# A minibinder for the glutamate mutase S-chain

A lone tryptophan, with its broad ring and hydrogen-bonding NH group, sits in a helix of the glutamate mutase S-chain from Streptomyces venezuelae. That protein is the target here, and the binder is a helical chain of 89 residues. Nothing has been tested at the bench: every structure and every effect on binding is a model's prediction.

Target sequence: MTPSARPQPLRSPEPSRRVLLTTGSSDAHTWNLVHLQLFLEEHGHSVLNLGPCVPEQLLVDTARMTSPDLVVLSSVNGHGHQDGLRAARALRADRKTRTVPMVIGGLLGISPEGAETRTAELLDAGYDEVYADGTPPTALLRRLAGLGGACTGRAAA

Starting binder: EPAYLFMMDAIAEKFPDELRRFFQSEAFRRLLRKHGIPLEYSDDDDPEEVLRRLMEKASDDALVEIFLNFFSEYRPAYRFFRKRFGFSI

Computed backbone of the complex, before any changes:
């Protein structure tokens, strides 16, 4: 007699997403990315963490190769505005990565003055969301869940 | 970075057996070789002391990769850290 101990199906969360985590090219601080990676993985997402000081071409090449559902730039060093502009311009210039959803958060500048201008410039550069400093990472979960409504045809690897 | 030093103290207090098992693992020894970390220790050493020596000798990049591997294997340690130390995007 076979025991009827089949595990209950895991309740399927919303679709598992592929997330590409990066810092700015000038940011050597990586502990927050480890934190974000482990948080997102615990919620069922696949994460590729590029680590610190990511050159724009490495970011673009990786996004081309892996076709992430979302690119997340997290800044700890206060240069997120300038690093974020460079990253967005590079991704938007490449035909294969031009439409990849991207968000940015963390310490985008070292002064609270100019925050609205920095946000507007980042949105103009192609970020789909600019998170204020201190935004909890649950906002990423909501963003990832929302991608279903804007899904385009994907290239399967 | 001061936040990760506080994290390391808390991990050594709450998960010493997990840390000891990790320091005995081939994955950890491979990371030491990869980063060229001249860490001398034995399996019988206090894991808090081994951790202190590691933090003195390893670069920040090495520590990040090492603890990503530790937390990936010992998820209760990561969940304890996350619950105790909030973080943001």
């Amino acid at each position: 007699m076979t025991p009827s101990a089949r595990p209950q199906p895991l309740r399927s969360p919303e679709p598992s997403r592929r997330v590409l985590l990066t810092t700015g090219s000038s940011d050597a601080h990586t502990w927050n990315l480890v934190h974000l990676q482990l948080f997102l993985e615990e919620h069922g997402h696949s994460v590729l963490n590029l680590g610190p000081c990511v050159p724009e071409q490495l970011l673009v090449d990786t996004a081309r190769m892996t076709s992430p559902d979302l690119v997340v730039l997290s800044s700890v060093n206060g240069h997120g505005h300038q690093d974020g502009l460079r990253a967005a311009r590079a991704l938007r210039a490449d035909r294969k990565t031009r439409t990849v959803p991207m968000v940015i958060g963390g310490l985008l500048g070292i002064s609270p003055e100019g925050a609205e201008t920095r946000t507007a410039e980042l949105l103009d550069a192609g970020y789909d969301e600019v998170y204020a400093d201190g935004t909890p990472p649950t906002a990423l979960l909501r963003r990832l869940a929302g991608l279903g409504g804007a899904c385009t045809g994907r290239a399967a690897a | 970075e001061p936040a990760y030093l506080f994290m390391m103290d808390a991990i050594a207090e709450k998960f010493p057996d997990e840390l000891r098992r990790f320091f005995q693992s081939e994955a950890f020894r491979r990371l030491l070789r990869k980063h060229g970390i001249p860490l001398e220790y034995s399996d019988d050493d206090d894991p808090e002391e081994v951790l202190r020596r590691l933090m003195e000798k390893a670069s920040d990049d090495a520590l990040v990769e090492i603890f990503l591997n530790f937390f990936s294997e010992y998820r209760p340690a990561y969940r304890f850290f996350r619950k105790r130390f909030g973080f943001s995007i």

Each trial mutates the working design, meaning the best binder so far, and is compared with it. Mutations always refer to the binder.

## The binder's later helices and tail

Trial 1. The starting binder has no reliably modelled position on the target, so its contacts are unknown. Would F71→V + Y78→N + S88→L, in helix 5, helix 6 and the tail loop, bind better or worse?

Prediction: Worse. The variant cannot be placed reliably either. It gives up two aromatic rings, but no contacts are available to explain the result.

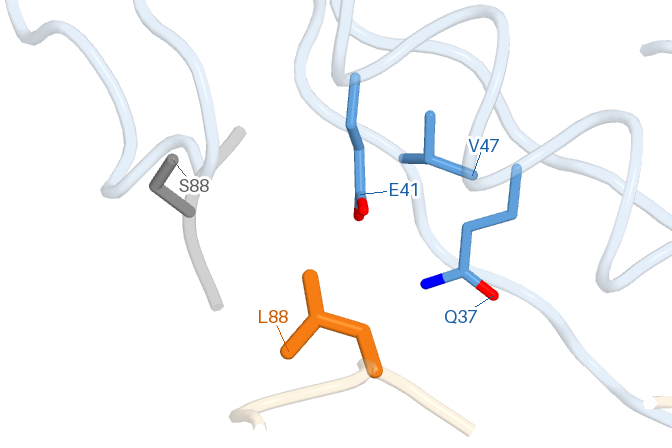
S88→L near target Q37, E41 and V47, with the old side chain gray, the new one orange and the target's residues blue. Each close-up shows one of several predicted models, with close polar atoms joined by dashes; the discussion ignores those that don't recur across predictions.

Trial 2. In what direction, if any, would R79→F + F87→Y, in helix 6 and the tail, move binding?

Prediction: In neither; it stays about where it is. Trading a charge for a ring and adding a hydroxyl leaves the binder's placement uncertain. The starting sequence remains the working design.

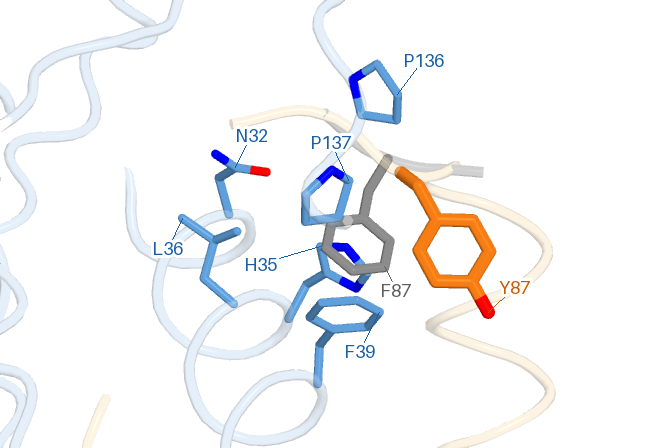
F87→Y near target N32, H35, L36 and F39.

Trial 3. Is F71→V + F81→N, which replaces a ring in each of helices 5 and 6, a tighter or a looser binder?

Prediction: Looser, again without a trustworthy placement. Like trial 1, it removes F71, which hints that this ring is useful, though another ring goes with it each time.

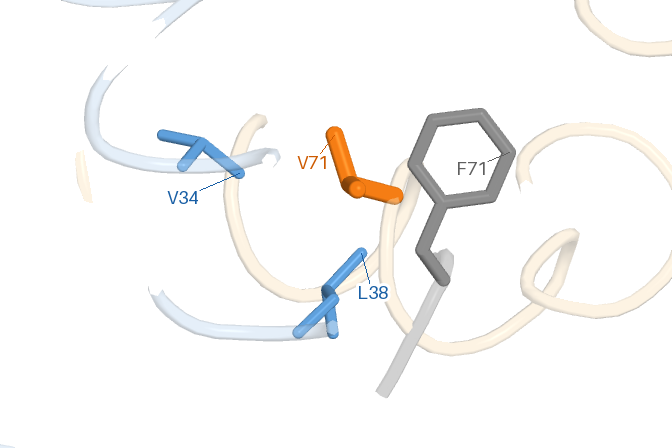
F71→V beside target V34 and L38.

## Binder helices 1 and 5

Trial 4. Y4 lies in helix 1 and S72 in helix 5, neither with known partners. For Y4→D + S72→R, what is the direction of any change in binding?

Prediction: Upward, and this becomes the working design. The binder now takes a definite position. D4 hydrogen-bonds to target T30 and W31 and rests against the tryptophan, while R72 forms a salt bridge with target E41. Polar anchors at separate points plausibly fix the orientation, but the two mutations share the credit.

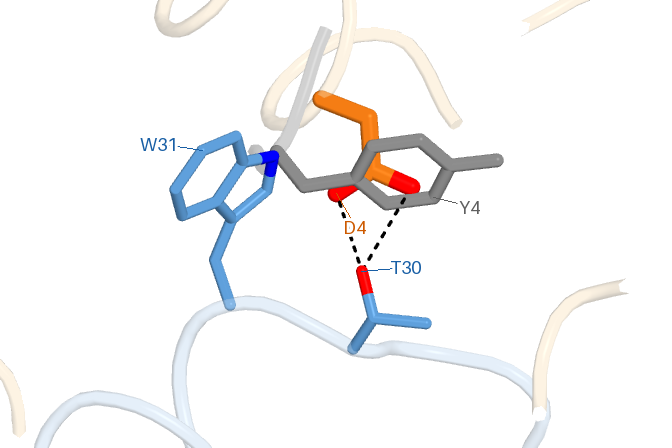
Y4→D beside target T30 and W31.

Trial 5. In helix 5, V64 rests against target T30 and F67 against target W31. Would V64→S + F67→I be expected to raise or lower binding?

Prediction: Lower it. S64 only grazes target T30 and V34, although I67 still meets W31. Elsewhere, binder R75 gains a hydrogen bond to the backbone of target L38, and binder I89 leaves target G105. The smaller side chains probably cover this largely nonpolar patch less well.

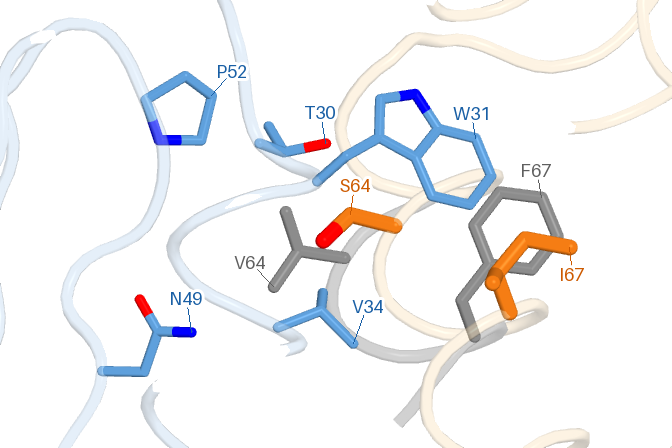
V64→S + F67→I near target T30, W31 and V34.

Trial 6. D4 hydrogen-bonds to target T30 and W31, and R72 pairs with target E41. Would D4→L + R72→T bind better or worse?

Prediction: Far worse, and the placement becomes uncertain again. Leucine's side chain cannot hydrogen-bond, and threonine is short and uncharged, so the likely cause is the loss of both polar anchors at once.

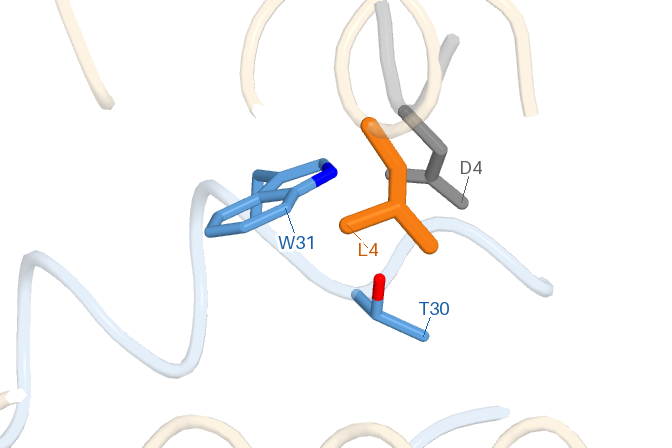
D4→L beside target T30 and W31.

Trial 7. M7 and F67 both lie against target W31, while R72 pairs with target E41. Which way, if any, would M7→A + F67→R + R72→K move binding?

Prediction: Sharply downward, with no dependable placement. Lysine preserves the charge at 72, so suspicion falls on the tryptophan's neighbours: alanine offers little surface, and arginine puts a charge where a ring was. A cost from lysine cannot be excluded.

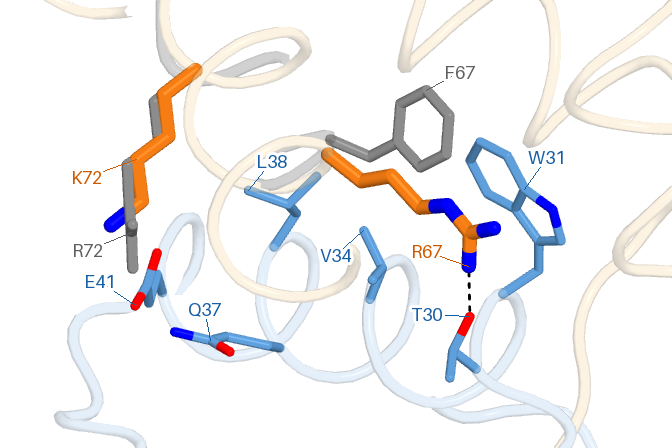
R72→K + F67→R near target W31, V34, L38 and E41.

## Helix 5 and the positions around it

Trial 8. In helix 5, D61 skims the target's L50, G51 and P52 loop, and L68 lies across target V34, Q37 and L38. Is D61→N + L68→V a tighter or a looser binder?

Prediction: Tighter, and both mutations are carried forward. N61 still only skims the loop. V68 keeps V34 and Q37 but lets go of L38. Binder V64 now reaches target V34, while D4 loses its hydrogen bond to target T30. The shorter valine may let helix 5 settle closer, though removing the charge at 61 could also contribute.

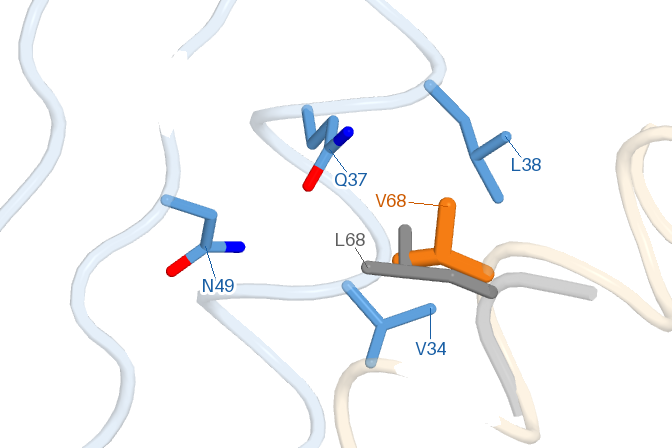
L68→V beside target V34, Q37 and L38.

Trial 9. M8 in helix 1 contacts target W31, and V68 contacts target V34 and Q37. For M8→K + V68→S, which way does binding change, if at all?

Prediction: Downward. K8 leaves the tryptophan and merely brushes target T30. S68 hydrogen-bonds to Q37, but neither it nor binder V64 now lies against V34. There are gains elsewhere: binder D4 bonds to target T30, R75 pairs with target E42, and F85 meets target W31. These apparently fail to repay the lost nonpolar contact.

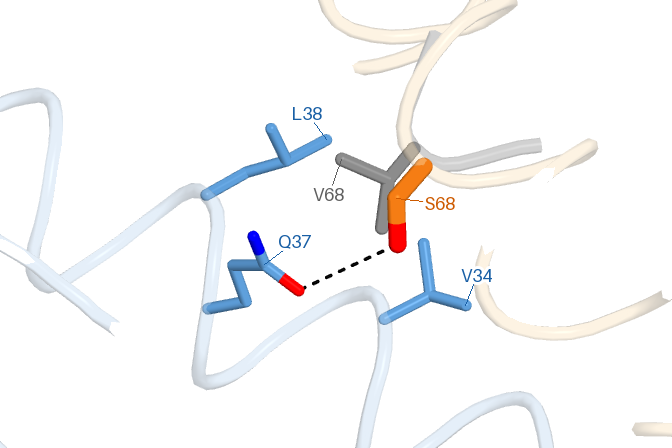
V68→S beside target V34, Q37 and L38.

Trial 10. D4 hydrogen-bonds with target W31, V68 sits against target V34 and Q37, and R82 in helix 6 pairs with target E42. Would D4→R + V68→M + R82→Y raise or lower binding?

Prediction: Lower it greatly, leaving no reliable placement. Longer side chains at 4 and 68 may crowd the interface, and tyrosine cannot keep the salt bridge. The three effects cannot be separated.

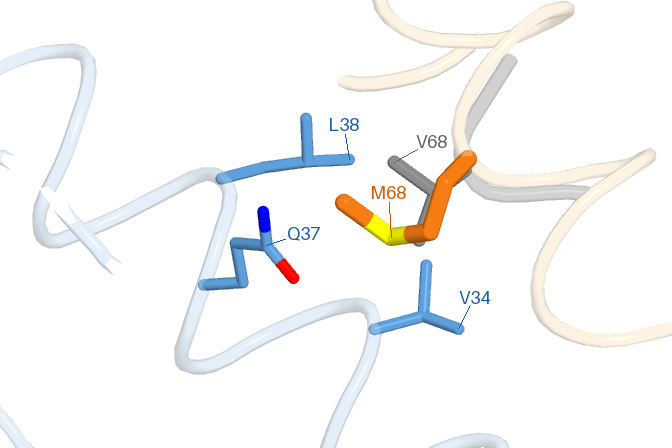
V68→M beside target V34, Q37 and L38.

Trial 11. D4 bonds with target W31, N61 skims the target loop from L50 to P52, and V64 covers target T30 and V34. Would D4→V + N61→M + V64→T bind better or worse?

Prediction: Worse. V4 touches W31 without hydrogen bonding, M61 hardly reaches L50, and T64 keeps T30 but loses V34. Binder S88 also slips off target G134. As in trial 5, a hydroxyl at 64 accompanies a decline, suggesting that this position prefers a nonpolar side chain.

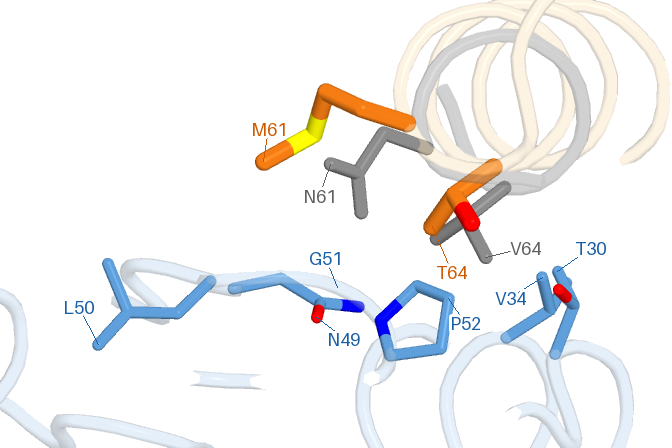
V64→T + N61→M near target T30, V34, L50 and P52.

## The aromatic rings and the chain ends

Trial 12. F71 spans target W31, V34 and L38. Y78 lies against target H35 and L38 and hydrogen-bonds to the backbone of target H35 and F39. In what direction, if any, would F71→I + Y78→F move binding?

Prediction: Steeply downward. I71 retains only L38, and F78 lies against L38 and target E42 without the hydrogen bonds. Binder N61 settles against target P52, while I89 leaves target G105. Isoleucine probably cannot span what the ring did, which fits both earlier trials with valine at 71.

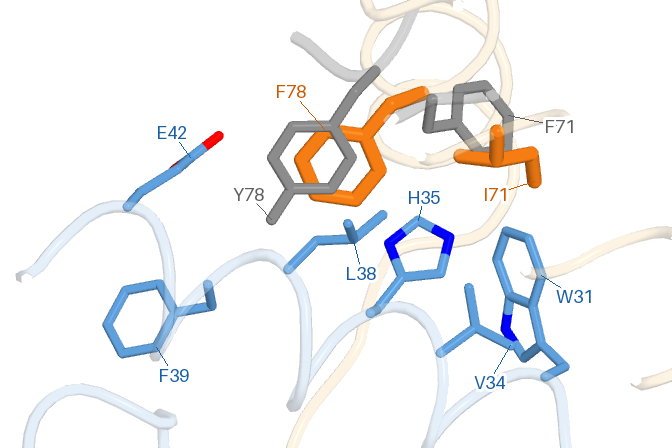
Y78→F + F71→I near target W31, V34, H35 and L38.

Trial 13. Y78 has those same contacts. The terminal I89 nestles among target G105, Y131, T135, P136, P137 and L140, and shares a backbone hydrogen bond with T135. Is Y78→F + I89→V tighter or looser?

Prediction: Neither; it roughly matches the working design and is not kept. F78 stays against H35 and L38, and binder R75 gains a salt bridge with target E42. V89 touches less of the pocket, keeping Y131 and L140, but its backbone bonds to target G106 as well as T135. The tyrosine hydroxyl appears dispensable, which points to F71→I as the main cost in trial 12.

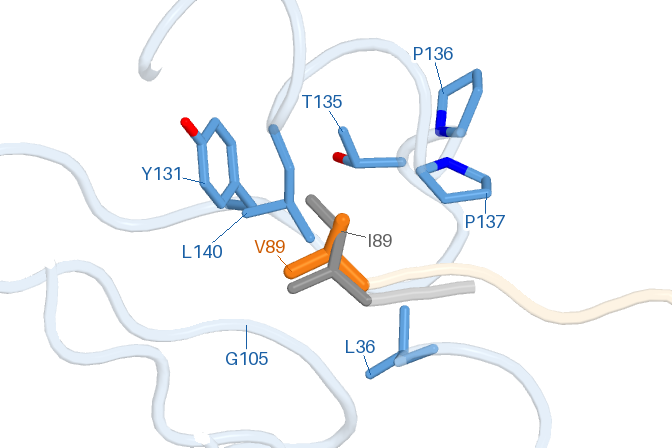
I89→V among target G105, Y131, T135, P137 and L140.

Trial 14. D4 bonds with target W31, N61 skims the target loop around G51, and R72 pairs with target E41. For D4→Y + N61→D + R72→S, which restores three starting residues, what is the direction of any change?

Prediction: Strongly downward. Y4 hydrogen-bonds to target T30 and touches W31, while D61 grazes target P52 and S72 grazes target L38. Since position 4 still makes contacts, the missing salt bridge is a plausible cause, though it is not isolated.

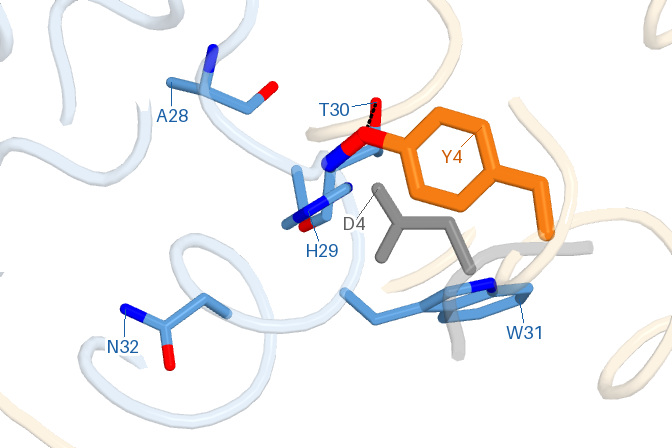
D4→Y near target H29, T30, W31 and N32.

Trial 15. E1, at the binder's tip, touches target H29, and M8 touches target W31. Y78 lies against target H35 and L38 and bonds to the target backbone. Would E1→Q + M8→T + Y78→F raise or lower binding?

Prediction: Raise it, and this becomes the working design. Q1 keeps H29, T8 only brushes W31, and F78 keeps H35 and L38. Binder D4 gains a hydrogen bond to target W31, R75 pairs with target E42, and the I89 backbone bonds to target N32. The benefit may come from these indirect adjustments, and no single mutation can claim it.

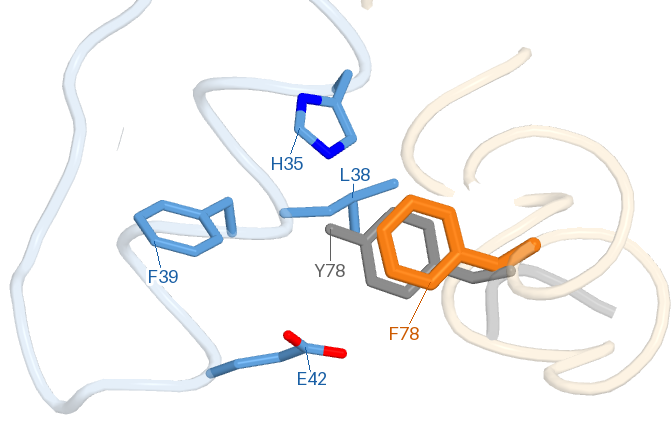
Y78→F near target H35, L38, F39 and E42.

Trial 16. D4 rests against target W31 and hydrogen-bonds to it, and R82 forms a salt bridge with target E42. Would D4→S + R82→E bind better or worse?

Prediction: Better, and both mutations are kept. S4 touches W31 without the hydrogen bond. E82 lies against target H35 and hydrogen-bonds to it, while binder R79 takes up the pairing with E42. Binder F87 gains contact with W31 as F71 loses it, and I89 leaves target G105. The charge reversal may work because it engages the histidine while neighbouring arginines serve the glutamate, though S4 could also contribute.

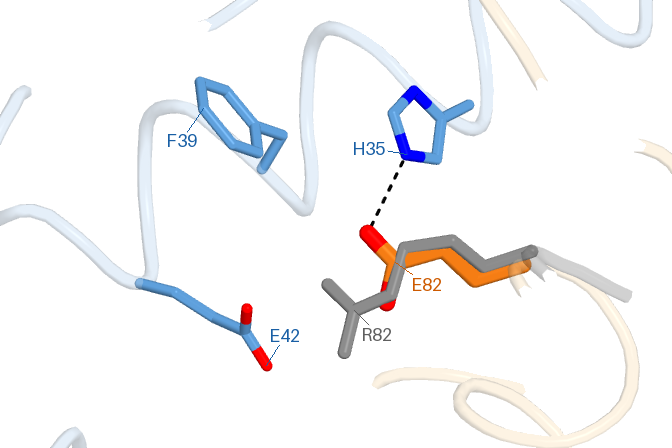
R82→E near target H35, F39 and E42.

## The whole interface

The design from trial 16 is the best overall. It is predicted to bind far better than the start, with a confidently modelled interface, and carries E1→Q + Y4→S + M8→T + D61→N + L68→V + S72→R + Y78→F + R82→E.

Final binder: QPASLFMTDAIAEKFPDELRRFFQSEAFRRLLRKHGIPLEYSDDDDPEEVLRRLMEKASDNALVEIFVNFFREYRPAFRFFEKRFGFSI

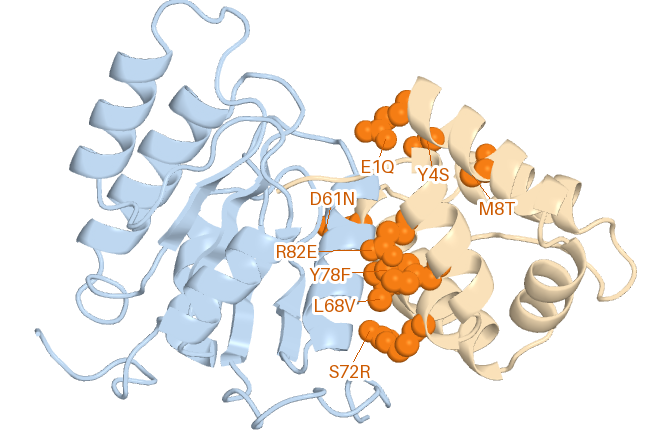
The final complex, with the target pale blue, the binder pale orange and side chains that differ from the start as orange spheres.

The predictions favor a mostly nonpolar cover for target W31, supplied by binder M7, F67, F81 and F87, with small polar S4 and T8 alongside. Across target V34 and L38, they favor compact valines at binder 64 and 68 and phenylalanines at 71 and 78.

At the polar edge, they favor arginine at binder 72 for target E41, arginines at 75 and 79 for target E42, and glutamate at 82 for target H35. The tail needs a branched nonpolar residue at 89 for the pocket by target Y131 and L140, with its backbone free to bond to target T135.

Because mutations come in groups, the warnings are inferences. The predictions argue against replacing the ring at binder 71, putting hydroxyls at 64 or 68, stripping the nonpolar side chains from 7 and 67, placing bulky residues at 4, or giving up the arginine at 72.